# Substitutions in a nanobody designed against ribosomal protein uL18

The target was large ribosomal subunit protein uL18 from *Lactobacillus delbrueckii* subsp. *bulgaricus*.

Target sequence: MISKPDKNKLRLKRHRRVRGKISGTAERPRLSVFRSNTNIYAQLIDDVAGVTLASASTLDKSVSKDATKVEQAQAVGKAIAEAGKAKGITEVVFDRGGYIYHGRVKALADAARENGLEF

Starting nanobody, numbered sequentially along the chain: QVQLQESGGGLVQAGGSLRLSCAASGSISRGLADGWYRQAPGKEREFVATIDNKGSTDYADSVKGRFTISRDNAKNTVYLQMNSLKPEDTAVYYCAVLVVDPEDPSLLIAYWGQGTQVTVSS

Backbone model:
Amino acid sequence: MISKPDKNKLRLKRHRRVRGKISGTAERPRLSVFRSNTNIYAQLIDDVAGVTLASASTLDKSVSKDATKVEQAQAVGKAIAEAGKAKGITEVVFDRGGYIYHGRVKALADAARENGLEF
Amino acid sequence: QVQLQESGGGLVQAGGSLRLSCAASGSISRGLADGWYRQAPGKEREFVATIDNKGSTDYADSVKGRFTISRDNAKNTVYLQMNSLKPEDTAVYYCAVLVVDPEDPSLLIAYWGQGTQVTVSS
């Protein structure tokens, strides 16, 4: 039984998840993608601890808004790979998030690989 | 803590319509983006639709022209209008909200609802 309520402490916030077969750990986090029409977002998630270890998105100042949507996704892929490496993460498990592996999702994943994430 | 409550699922005949709702509660700001996803028995979760905080929408090819995502910011609620339903649309439908982590603005959190069953009979 949970010992105490945890309104916003980091008792490893447990986000309600859609059940899937893809799960990340601190050593091999889940690279998760969320996509809207104008933005793409990436997270490295430790599902055991229930925390996000790193994030990157097209909202980051380092991502040029003058670039094409595919080029912006590539920048996010590079950014999430660099953020992961800064925390000692090289291996991930890729979670397409229910998206087809195509277009911006593929561009993000390819750039993450090119910049050092293994999956 | 954010809680998402889906409603509006049920049993409907092929060709029918349903409107799903997802109300967010708790001490959350508006999300960066909202989405609907679905999972049929024995299948992986599938993207259905998203709407961002500027109102721009995106849809899976399998639902374009039949489903419409919309958002009521005053009610902090996202909707999925599903028309011309097919048996292939049978699934548990989940809403998701992507927000900035209030404790670490460099991080994002994705919240997910519990899901609502949609069953389309032939």

All structures and outcomes described here were computed, and none was measured experimentally.

## 1. L32E

The first variant replaced binder L32, a CDR1 residue that lay against target Y41 and L59, with glutamate. The prediction was that L32E weakened binding, and the starting design remained the incumbent.

E32 still reached target L59 but no longer Y41. Binder A33 gained contact with Y41 and binder D52 formed new hydrogen bonds, while binder S56 and L108 each lost interactions. A carboxylate was probably a poor fit for this nonpolar patch.

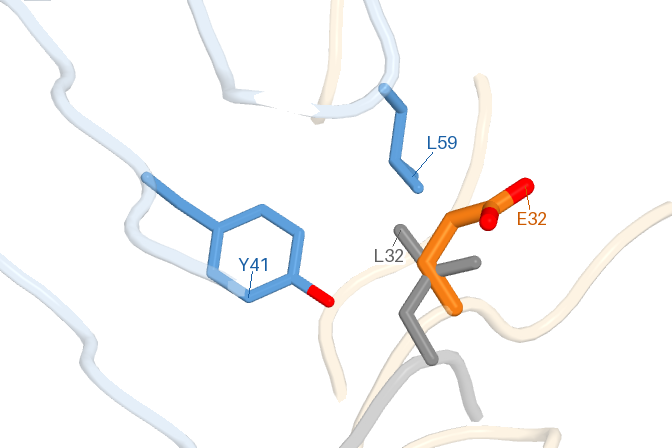
L32E beside target Y41 and L59, with the old side chain in gray, the new one in orange and target residues in blue. Only one of the repeated predictions is pictured each time, with dashes for its possible hydrogen bonds; the text goes by what most predictions agree on, which may be fewer bonds.

## 2. L107I

Binder L107, in CDR3, rested on target A54 and was changed to isoleucine. Applied to the incumbent, L107I was predicted to be roughly neutral for binding, and it was not kept.

I107 contacted target T52 as well as A54. This stretch of strand apparently accepted either aliphatic isomer.

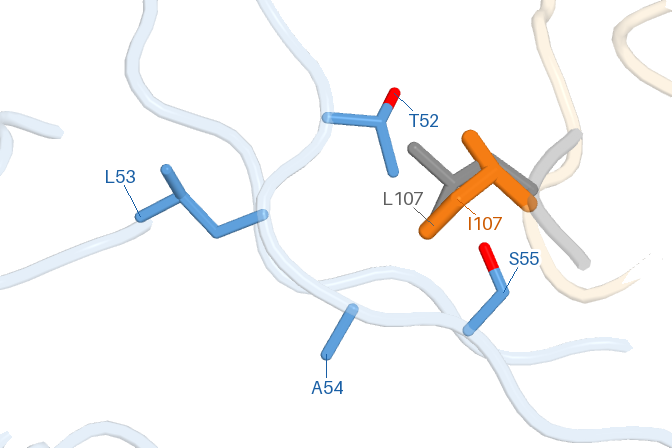
L107I with target T52, L53, A54 and S55.

## 3. Y111D

Aspartate was substituted for binder Y111, a CDR3 residue that packed against target H15. The variant was predicted to bind far less strongly than the incumbent and was discarded.

No reliable complex was obtained, so new contacts could not be assigned. A short, charged side chain may have been unable to replace the ring, either against the histidine or in supporting CDR3.

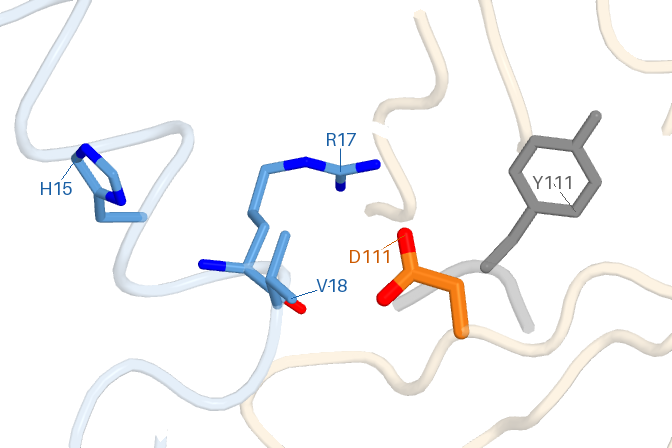
Y111D with target H15, R17 and V18.

## 4. A33I

Binder A33, in CDR1, touched the ring of target F34 and was enlarged to isoleucine. The computed outcome of A33I for target engagement was a large loss, and the incumbent stood.

The variant could not be placed on the target with confidence. Isoleucine suits an aromatic partner chemically, so the likelier difficulty was the room it required.

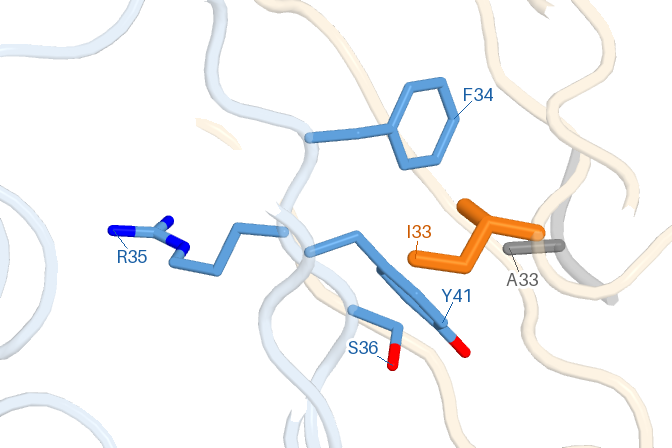
A33I laid onto the earlier design's pose, with target F34, R35, S36 and Y41.

## 5. G31N

Binder G31, a CDR1 residue with no persistent target contact, became asparagine. The expectation from the model was that G31N strengthened binding, and this variant became the incumbent.

N31 made no lasting contact either, and packing was lost between binder F47 and target G98 and between binder W112 and target V18. The contacts therefore did not explain the gain. Replacing a flexible glycine may have steadied the loop.

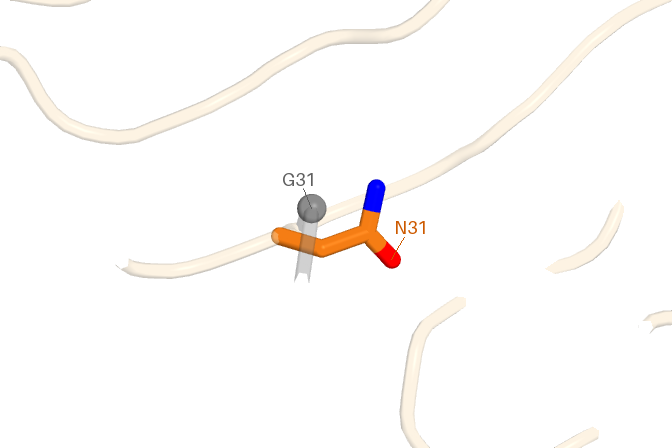
G31N, with no target residue near enough to be drawn.

## 6. L32M/T50K/L98Y

This variant combined L32M in CDR1, T50K in CDR2 and L98Y in CDR3. Binder L32 had contacted target Y41 and L59, T50 had contacted F34, and L98 had spanned F34 and Y41. Together, the substitutions were predicted to be highly detrimental to binding, and none was retained.

No dependable binding mode emerged. Added charge or bulk around the target's aromatic rings could have been responsible, but the substitutions were not tested separately.

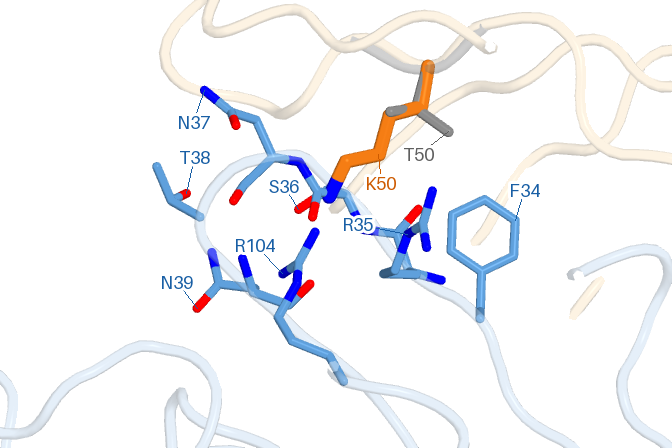
T50K laid onto the earlier design's pose, with target F34, R35, S36, N37, T38, N39 and R104.

## 7. D58N

In the incumbent, binder D58 of CDR2 formed salt bridges with target R35 and R104 and lay against N37. It was replaced by asparagine. In modelled binding to the target, the D58N variant fell far below the incumbent and was set aside.

N58 lost those interactions and packed on target S36 instead. Because asparagine preserves the approximate shape of aspartate, the result pointed to the negative charge as the important feature.

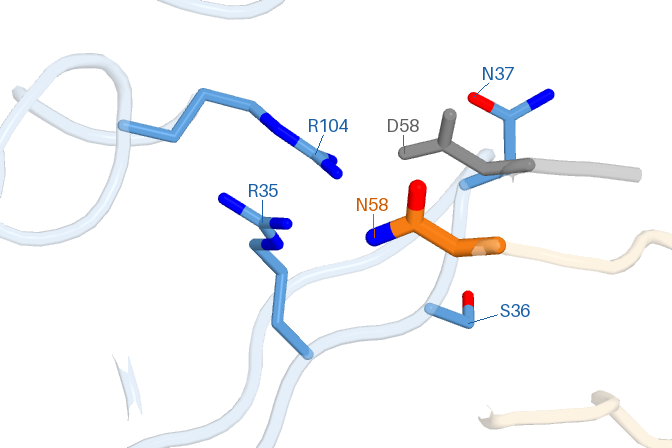
D58N with target R35, S36, N37 and R104.

## 8. L108Y

Binder L108, in CDR3, packed against target Y41, Q43 and S55 and made backbone hydrogen bonds with Q43, T52 and S55. It was changed to tyrosine. The predicted outcome for target engagement was an improvement, and L108Y joined G31N in the incumbent.

Y108 preserved these interactions and extended to target S57, adding both packing and a hydrogen bond, although binder L32 lost its packing on target L59. A flat ring with a polar tip seemed well matched to a strand surface that mixed tyrosine with glutamine and serines.

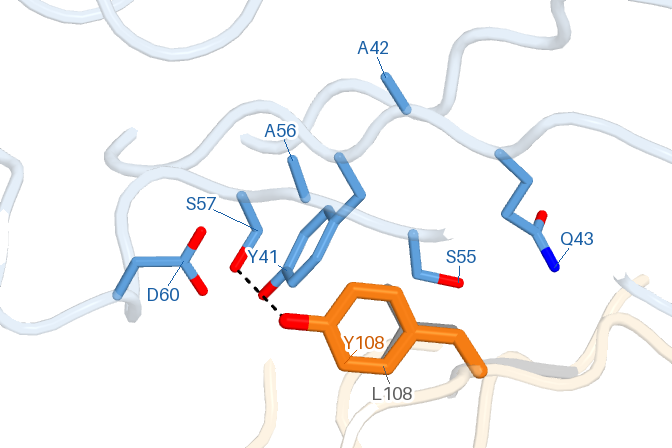
L108Y with target Y41, A42, Q43, S55, A56, S57 and D60.

## 9. Y108R

Binder Y108, which now covered target Y41, Q43, S55 and S57, was next replaced by arginine. The model suggested that Y108R greatly weakened binding, so tyrosine stayed.

The complex could no longer be modelled with confidence. Arginine offers reach and hydrogen bonding, but its flexible, charged side chain probably could not reproduce the packing of leucine or tyrosine.

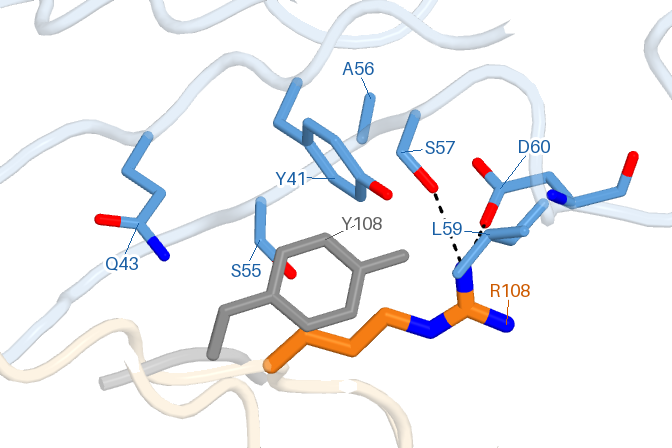
Y108R with target Y41, Q43, S55, A56, S57, L59 and D60.

## 10. A33V/V99A/A110T

This variant combined A33V in CDR1 with V99A and A110T in CDR3. Binder A33 had touched target F34, binder V99 had no consistent contact, and binder A110 only grazed target Q43. The combination was predicted to be beneficial for binding, and all three substitutions entered the incumbent.

V33 contacted target F34, S36 and Y41, T110 hydrogen-bonded to Q43, and A99 remained without a steady partner. Binder A96 also gained contact with F34, while binder T50 lost its own and binder D52 lost a hydrogen bond to target T38. Valine may have filled a space too small for isoleucine, and the threonine hydroxyl suited the glutamine amide, but no single substitution could be credited.

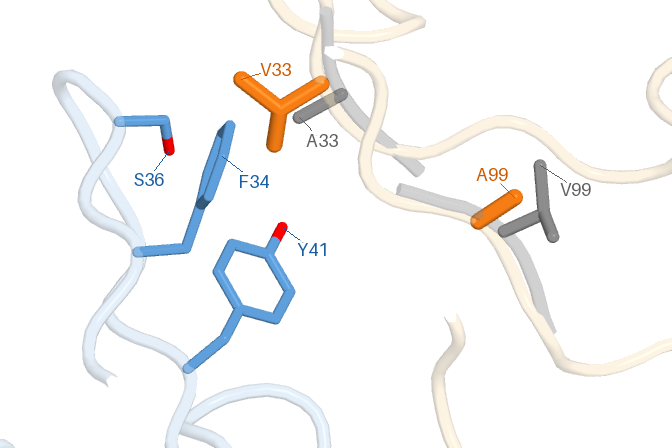
A33V/V99A with target F34, S36 and Y41.

## 11. L32W

Binder L32, by now only in slight contact with target Y41 and L59, was changed to tryptophan. This variant was expected to bind much less strongly than the incumbent and was not carried forward.

W32 packed on target L59. Binder D52 gained hydrogen bonds to target S36 and T38, but binder V33 lost contact with S36 and binder S56 lost its hydrogen bond to N37. That bond had also disappeared with L32E, suggesting that either charge or bulk here could disturb the seating of the neighbouring loops.

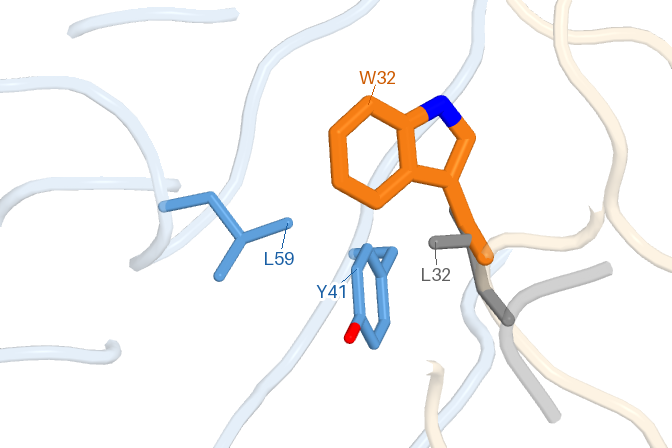
L32W with target Y41 and L59.

## 12. Y108I

Isoleucine replaced binder Y108, whose contacts ran from target Y41 and Q43 to T52, S55 and S57. The modelled outcome of Y108I for target engagement was a loss, and the incumbent was unchanged.

I108 packed only on target Y41. It kept the backbone hydrogen bonds with Q43 and S55 but lost the bonds to T52 and S57, while binder L32 regained its packing on target L59. The shorter, β-branched side chain apparently covered too little of the surface and had no hydroxyl to offer S57.

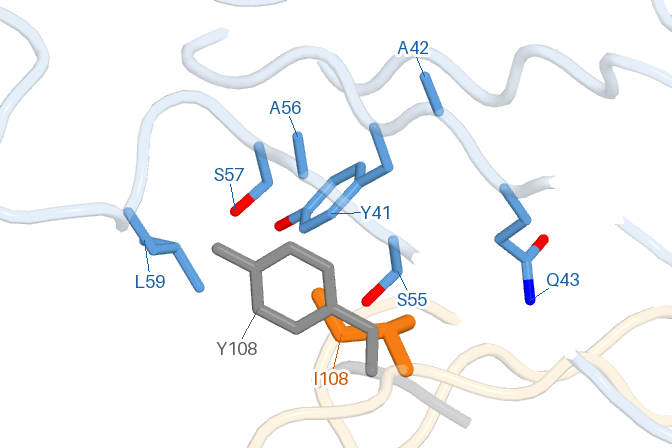
Y108I with target Y41, A42, Q43, S55, A56, S57 and L59.

## 13. D104N

Binder D104, a CDR3 residue without a stable target contact, became asparagine. The prediction was that D104N left binding essentially unchanged, and it was not adopted.

N104 likewise had no regular partner. The same exchange had been costly at binder position 58, probably because that carboxylate was paired with target arginines and this one was not.

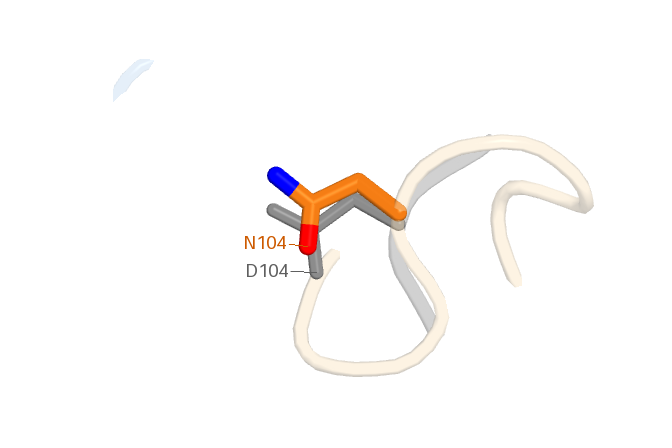
D104N, with no target residue within drawing range.

## 14. T57I

Binder T57, in CDR2, only brushed target N37 and was changed to isoleucine. In this binder, T57I was predicted to be about neutral for binding, so threonine remained.

I57 had the same marginal contact. The side chain seemed too peripheral for its polarity to matter.

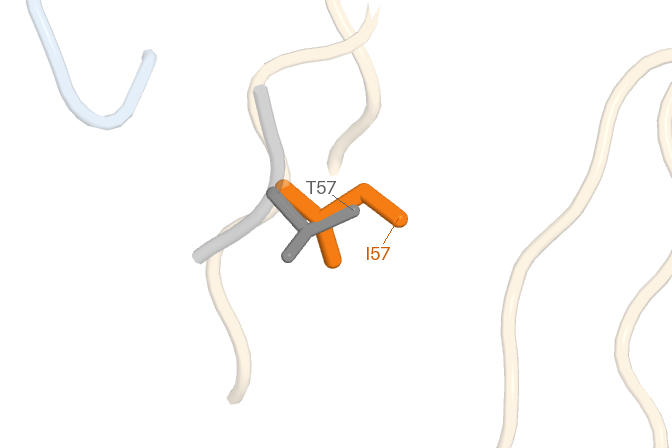
T57I, with no target residue close enough to be shown.

## 15. T50Y/D58H/L107Q

This variant combined T50Y and D58H in CDR2 with L107Q in CDR3. Binder T50 had lightly touched target R35, S36, N37 and Y99. Binder D58 had paired with R35 and packed on N37, and binder L107 had rested on T52 and A54. The variant was predicted to bind far less strongly than the incumbent and was dropped.

No credible pose was found. Removing the charge at position 58 was a plausible cause, given D58N, but crowding by tyrosine or the polarity of glutamine could also have contributed.

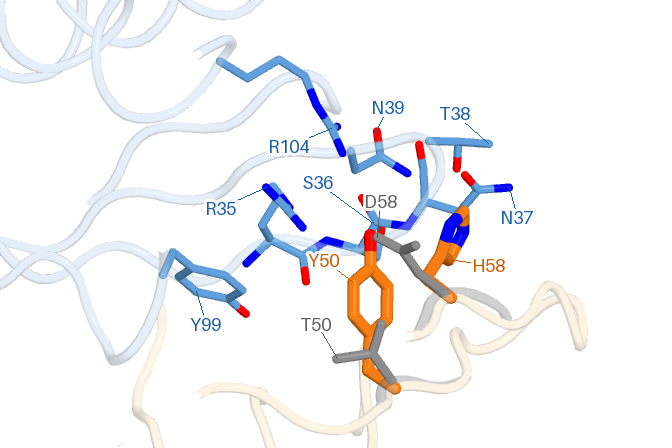
T50Y/D58H laid onto the earlier design's pose, with target R35, S36, N37, T38, N39, Y99 and R104.

## The resulting design and what the target favored

The best design was variant 10, carrying G31N/A33V/V99A/L108Y/A110T. It was predicted to bind far better than the starting nanobody, through a confidently modelled interface.

Final sequence: QVQLQESGGGLVQAGGSLRLSCAASGSISRNLVDGWYRQAPGKEREFVATIDNKGSTDYADSVKGRFTISRDNAKNTVYLQMNSLKPEDTAVYYCAVLAVDPEDPSLYITYWGQGTQVTVSS

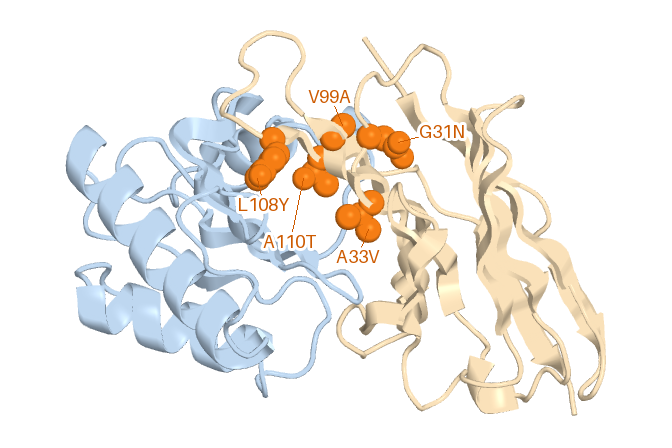
The final complex, with the target in pale blue, the binder in pale orange and side chains that differ from the start as orange spheres.

The predictions favored nonpolar cover for target F34 and Y41, supplied by binder V33, A96 and L98 together with framework Y37. On the adjoining strand surface they favored tyrosine at binder position 108, which combined packing with a hydrogen bond to target S57. Nearby, leucine or isoleucine served at position 107, and T110 offered a hydroxyl to target Q43. In CDR2 they favored aspartate at position 58, opposite target R35, with binder S56 bonding to target N37. Asparagine was preferred to glycine at binder position 31, for reasons the contacts did not reveal.

Framework contacts, none of them tested by substitution, completed the interface. Binder E44 and R45 paired with target R96 and D95, binder Y37 and F47 engaged target Y99, F47 made a backbone hydrogen bond with target G98, and binder W112 lay on target V18.

The predictions disfavored glutamate or tryptophan at binder position 32, isoleucine at 33, loss of the charge at 58, arginine or isoleucine at 108, and aspartate at 111. Both combinations that placed a large residue at position 50 also fared badly, although that position was never varied alone.